# Tuning an antibody Fv against tungsten formylmethanofuran dehydrogenase

The target was a bacterial tungsten formylmethanofuran dehydrogenase, or possibly one domain of it, with the sequence: MAEPAKKLWRIEISEKLCKGCGICVDFCPTNALKMSGTIAAISDLDACTGCQLCDLRCPDFAIQVFPR

The starting binder was an antibody Fv with these variable domains: VH: EVQLLESGGGLVQPGGSLRLSCAASGFTYIIILSMWVRQAPGKGLEWVSGISYDGRTTVYADSVKGRFTISRDNSKNTLYLQMNSLRAEDTAVYYCAYEGYEIDSGEYSVIWGQGTMVTVSS VL: DIQMTQSPSTLSASVGDRVTITCRASQSIYNMLAWYQQKPGKAPKLLIYKASTLQSGVPSRFSGSGSGTEFTLTISSLQPDDFATYYCQQLLRDGTFGQGTKVEIK

Binder residues carry the prefix H: for the heavy chain or L: for the light chain, and target residues carry none. Numbering runs sequentially along each chain and follows no antibody scheme. Every structure and every change in binding came from computation, not from measurement.

In the starting model, the site had two main parts. Target I23, D26, F27, P29 and T30 met mostly CDR-H3, CDR-L1 and CDR-L2, with L:K50 forming a salt bridge to D26. Target Q52, L53, L56, R57, P59 and F61 met mostly CDR-L3, CDR-H1 and CDR-H2. H:I32 spanned the two parts, touching I23, F27 and R57. Each step tested one mutation against the parent sequence, meaning the best design up to that point.

## The CDR3 loops and target D26 and R57

Step 1 was L:D94K, a charge reversal in CDR-L3 at an aspartate that had no stable contact with the target. Introducing L:D94K lowered the binder's predicted affinity, and the mutation was dropped. The mutant complex could not be modelled with confidence, so contacts offered no explanation. A positive charge next to L:R93 may have been unfavorable for the loop.

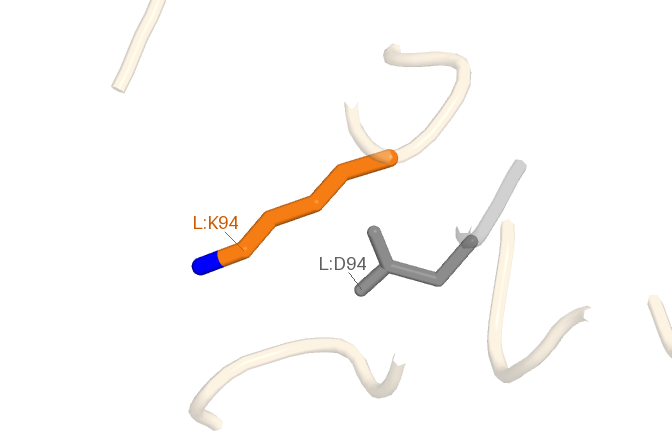
L:D94K, with the old side chain in gray and the new one in orange; target residues, blue in close-ups, were too distant to be drawn here. These views use one predicted model apiece and draw its polar contacts as dashes; the discussion ignores those that don't recur across predictions.

Step 2, H:Y101F, removed the hydroxyl from a CDR-H3 tyrosine that lay against target I23 and F27 and hydrogen-bonded to D26. The mutation pushed predicted binding downward, and the tyrosine stayed. No reliable pose emerged. One possibility is that phenylalanine kept a bulky ring beside the charged D26 while offering it no polar partner.

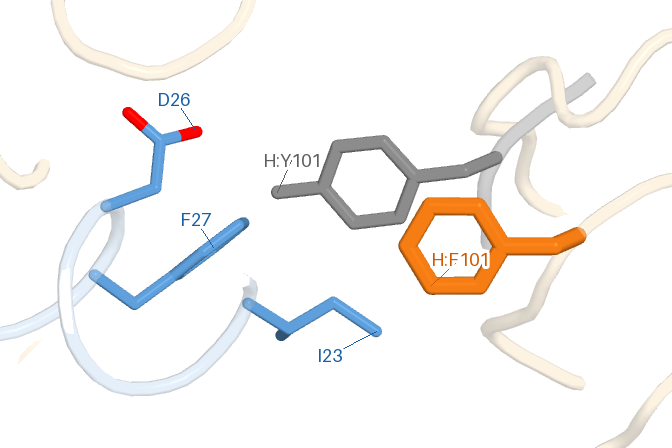
H:Y101F with target I23, D26 and F27.

Step 3, H:E99G, removed the side chain of a CDR-H3 glutamate that formed a salt bridge with target R57. When it was introduced, the complex was predicted to be far weaker, so the parent sequence stood. The mutant's placement was again too uncertain to read contacts from. Glycine cannot pair with arginine and also makes a backbone more flexible, so the lost salt bridge was a likely cause, perhaps along with a looser loop.

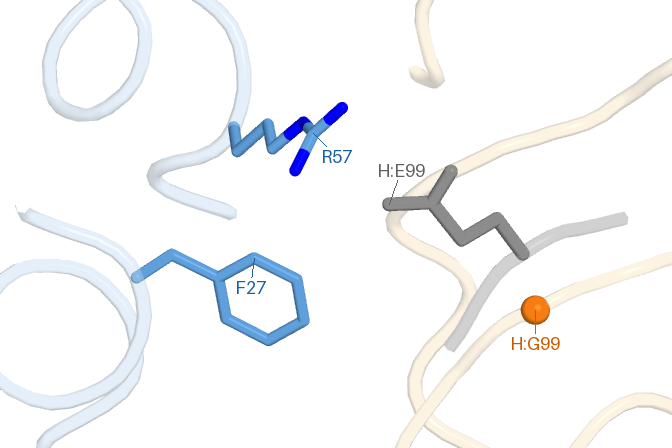
H:E99G with target F27 and R57.

## CDR-H1 and CDR-H2 along target L56 to F61

Step 4 was H:D54S, at a CDR-H2 aspartate that rested against target F61. The binder carrying it outperformed the parent sequence in predicted binding, and H:D54S was carried forward.

The serine only grazed P59 and F61, but contacts appeared elsewhere: H:L33 reached target R57, H:T57 hydrogen-bonded to D55, and H:V59 met L56. A carboxylate pressed against a nonpolar ring gives up water for little return. A small, neutral side chain probably removed that cost and let neighboring residues settle against the target.

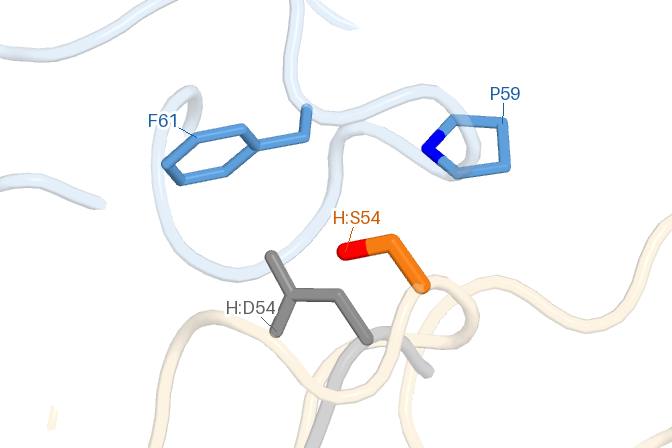
H:D54S with target P59 and F61.

Step 5, H:L33P, replaced a CDR-H1 leucine that now touched target L56 and R57. The model returned impaired binding, and the leucine was retained.

Proline touched the same two residues, but the surroundings shifted. H:I32 traded F27 for P59, H:S52 gained L56 and H:S54 gained F61, while H:R56 left F61 and H:T57 lost its hydrogen bond to D55. Proline restricts the backbone and has no amide hydrogen, so it may have reshaped the loop in a way that the new contacts did not repay.

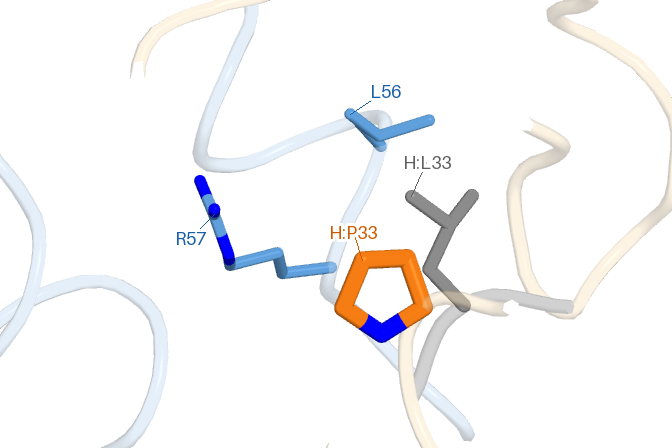
H:L33P with target L56 and R57.

## The light chain near target P29, Q52 and L53

Step 6 was L:L92M in CDR-L3. The leucine had touched target L53 in the starting model, but in the current parent sequence it made only a backbone hydrogen bond to target R57. L:L92M improved predicted binding and joined H:D54S in the parent sequence.

Methionine kept the backbone bond and packed against L53, and the neighboring L:R93 regained a hydrogen bond to Q52. An unbranched, flexible side chain may have fitted this nonpolar surface more easily than leucine did, allowing the loop to sit better.

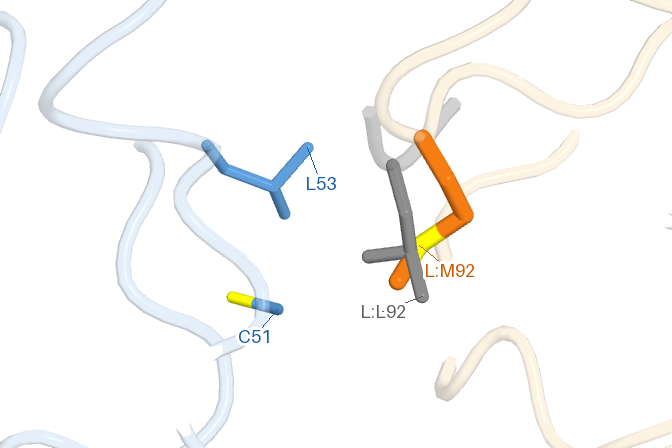
L:L92M with target C51 and L53.

Step 7, L:R93I, replaced the arginine that made this hydrogen bond to target Q52. Introducing it left the computed affinity about where it was, and the arginine stayed. Isoleucine lay against Q52 and L56, and L:K50 added a packing contact with D26. Nonpolar contact apparently made up for the lost hydrogen bond, which suggested that the position could work in either way.

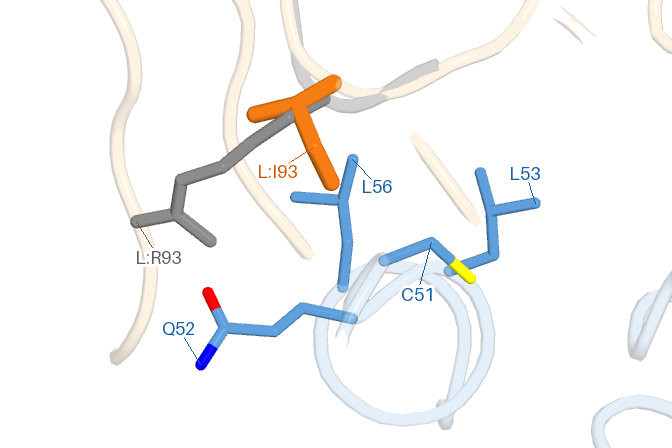
L:R93I with target C51, Q52, L53 and L56.

Step 8, L:L91V, shortened a leucine whose backbone hydrogen-bonded to target R57. In essence, it moved predicted binding neither up nor down, and it was not kept. Valine only brushed L53 and R57, and the hydrogen bond was no longer evident. The leucine side chain had probably contributed little, though the contacts did not explain why the bond was not missed.

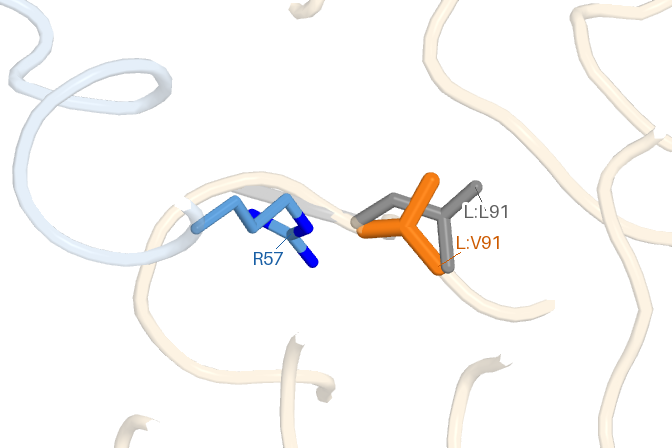
L:L91V with target R57.

Step 9 was L:Y30D in CDR-L1, where the tyrosine covered target P29, T30 and T49 and hydrogen-bonded to T49. With the aspartate in place, the modelled complex was far weaker, and the mutation was discarded.

Only the contact with P29 survived. Tyrosine offers a broad ring for proline and threonine to lie against, with a hydroxyl at its far end. Aspartate was probably too short to do either job well, and it brought a charge to a surface with little to compensate it.

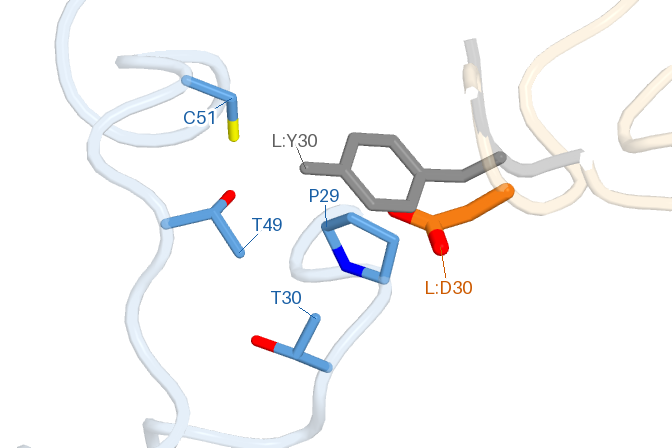
L:Y30D with target P29, T30, T49 and C51.

## The heavy chain at target D26, D55 and F61

Step 10, H:Y101P, returned to the CDR-H3 tyrosine, which now packed against target I23, D26 and F27 and still hydrogen-bonded to D26. The proline variant roughly matched the parent sequence in predicted binding and was not adopted.

Proline made no lasting contact with the target, so the contacts did not explain this result. It also qualified step 2: the hydrogen bond could hardly be essential if proline lost it at no clear cost. Perhaps a ring without its hydroxyl was worse beside D26 than no ring at all, or proline compensated by stiffening the loop. The two mutations were also made in different parent sequences, which limited the comparison.

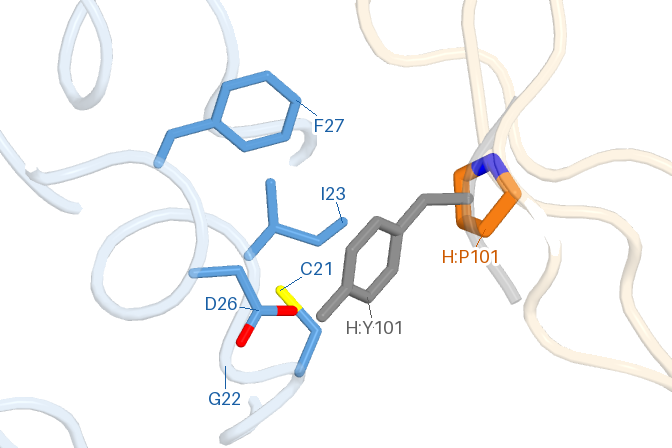
H:Y101P with target C21, G22, I23, D26 and F27.

Step 11, H:T57R, put a long, positively charged side chain in place of a CDR-H2 threonine whose only contact at this stage was target L56. The prediction was improved binding, and H:T57R entered the parent sequence.

The new H:R57, which shared its number with target R57 only by coincidence, formed a salt bridge with D55, lay against F61 and hydrogen-bonded to Q64. Arginine likely suited the spot because it could reach an acid, an aromatic ring and an amide together, and its flat guanidinium group can interact well with all three.

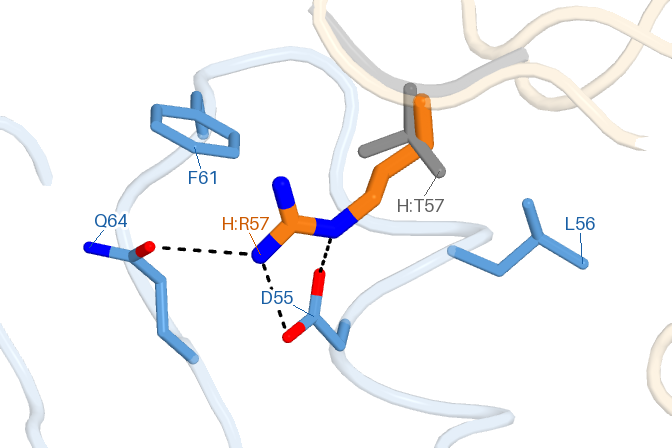
H:T57R with target D55, L56, F61 and Q64.

Step 12 was H:R56F, at the adjacent arginine, which also leaned on target F61. H:R56F had no appreciable effect on computed binding, so the arginine remained. Phenylalanine kept the contact with F61, while in CDR-H3 H:I103 lost one with C21. Either side chain seemed able to supply a surface for F61, and pairing two aromatic rings brought no net benefit.

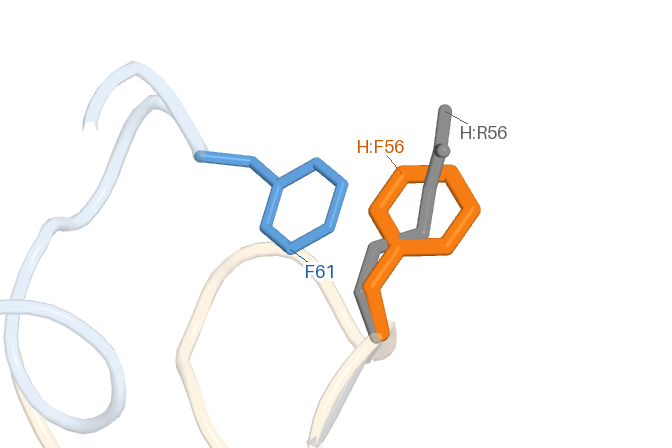
H:R56F with target F61.

## The margins of the CDR3 loops

Step 13, H:E102D, shortened a CDR-H3 glutamate that had no consistent partner on the target. Introducing it kept the predicted affinity about the same, and the parent sequence was unchanged. Aspartate found no partner either. Keeping the charge at a position outside the contact surface probably left the target facing much the same binder.

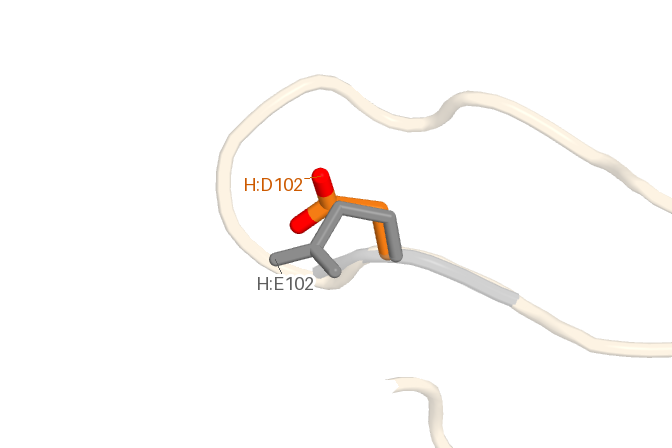
H:E102D, with no target residue near enough to be drawn.

Step 14, L:D94L, revisited the CDR-L3 aspartate from step 1, which still made no stable target contact. The mutation left modelled binding essentially level and was set aside. Leucine did not engage the target, although H:R57 picked up a contact with L56. The negative charge thus appeared dispensable, and the loss in step 1 may have reflected the added lysine or the earlier parent sequence.

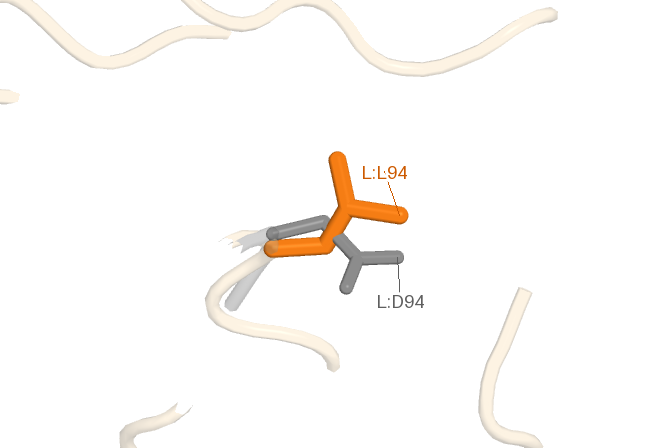
L:D94L, with no target residue within drawing range.

Step 15, H:G106A, added a methyl group to a CDR-H3 glycine that just skimmed target D26. When it was introduced, the predicted complex was about as tight as before, and the glycine stayed. Alanine touched D26 just as lightly. There seemed to be room for the methyl group but little for it to pack against.

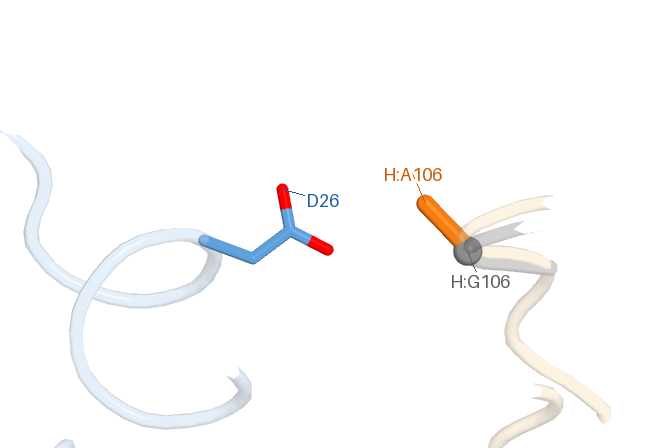
H:G106A with target D26.

## What this target wants from a binder

The best design overall carried H:D54S, H:T57R and L:L92M: VH: EVQLLESGGGLVQPGGSLRLSCAASGFTYIIILSMWVRQAPGKGLEWVSGISYSGRRTVYADSVKGRFTISRDNSKNTLYLQMNSLRAEDTAVYYCAYEGYEIDSGEYSVIWGQGTMVTVSS VL: DIQMTQSPSTLSASVGDRVTITCRASQSIYNMLAWYQQKPGKAPKLLIYKASTLQSGVPSRFSGSGSGTEFTLTISSLQPDDFATYYCQQLMRDGTFGQGTKVEIK

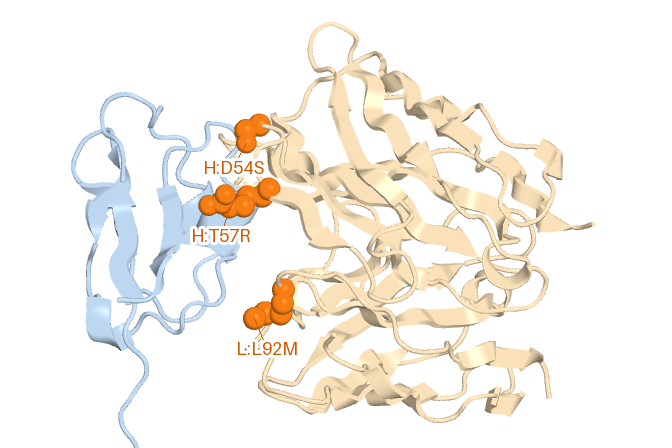
The whole final complex, with the target in pale blue, the binder in pale orange and the side chains that differ from the start as orange spheres.

This design was predicted to bind far better than the starting Fv, although its interface was modelled with only moderate confidence. Some contacts came and went between models. In the final one, L:M92 kept its backbone bond to target R57, but the residue lying against L53 was L:M32, so the explanation for step 6 remained tentative.

The predictions most strongly favored keeping an acid at H:99, opposite target R57, and a tyrosine at L:30, across P29, T30 and T49. In CDR-H2 they favored a small, neutral residue at H:54 near F61 and an arginine at H:57 that reached D55, F61 and Q64. In CDR-L3 they preferred flexible methionine to leucine at L:92. The final model also placed H:I30 on P59, H:I32 and H:Y108 on F27, and L:K50 in a salt bridge with D26, but no mutation tested these positions.

The predictions disfavored glycine at H:99 and aspartate at L:30 most, followed by proline at H:33, lysine at L:94 and phenylalanine at H:101, even though proline was tolerated there. The mutations tried at H:56, H:102, H:106, L:91 and L:93 made little difference. Overall, the models favored binders that covered the target's nonpolar patches and met its exposed charges with opposite ones, without pressing a carboxylate against P29 or F61.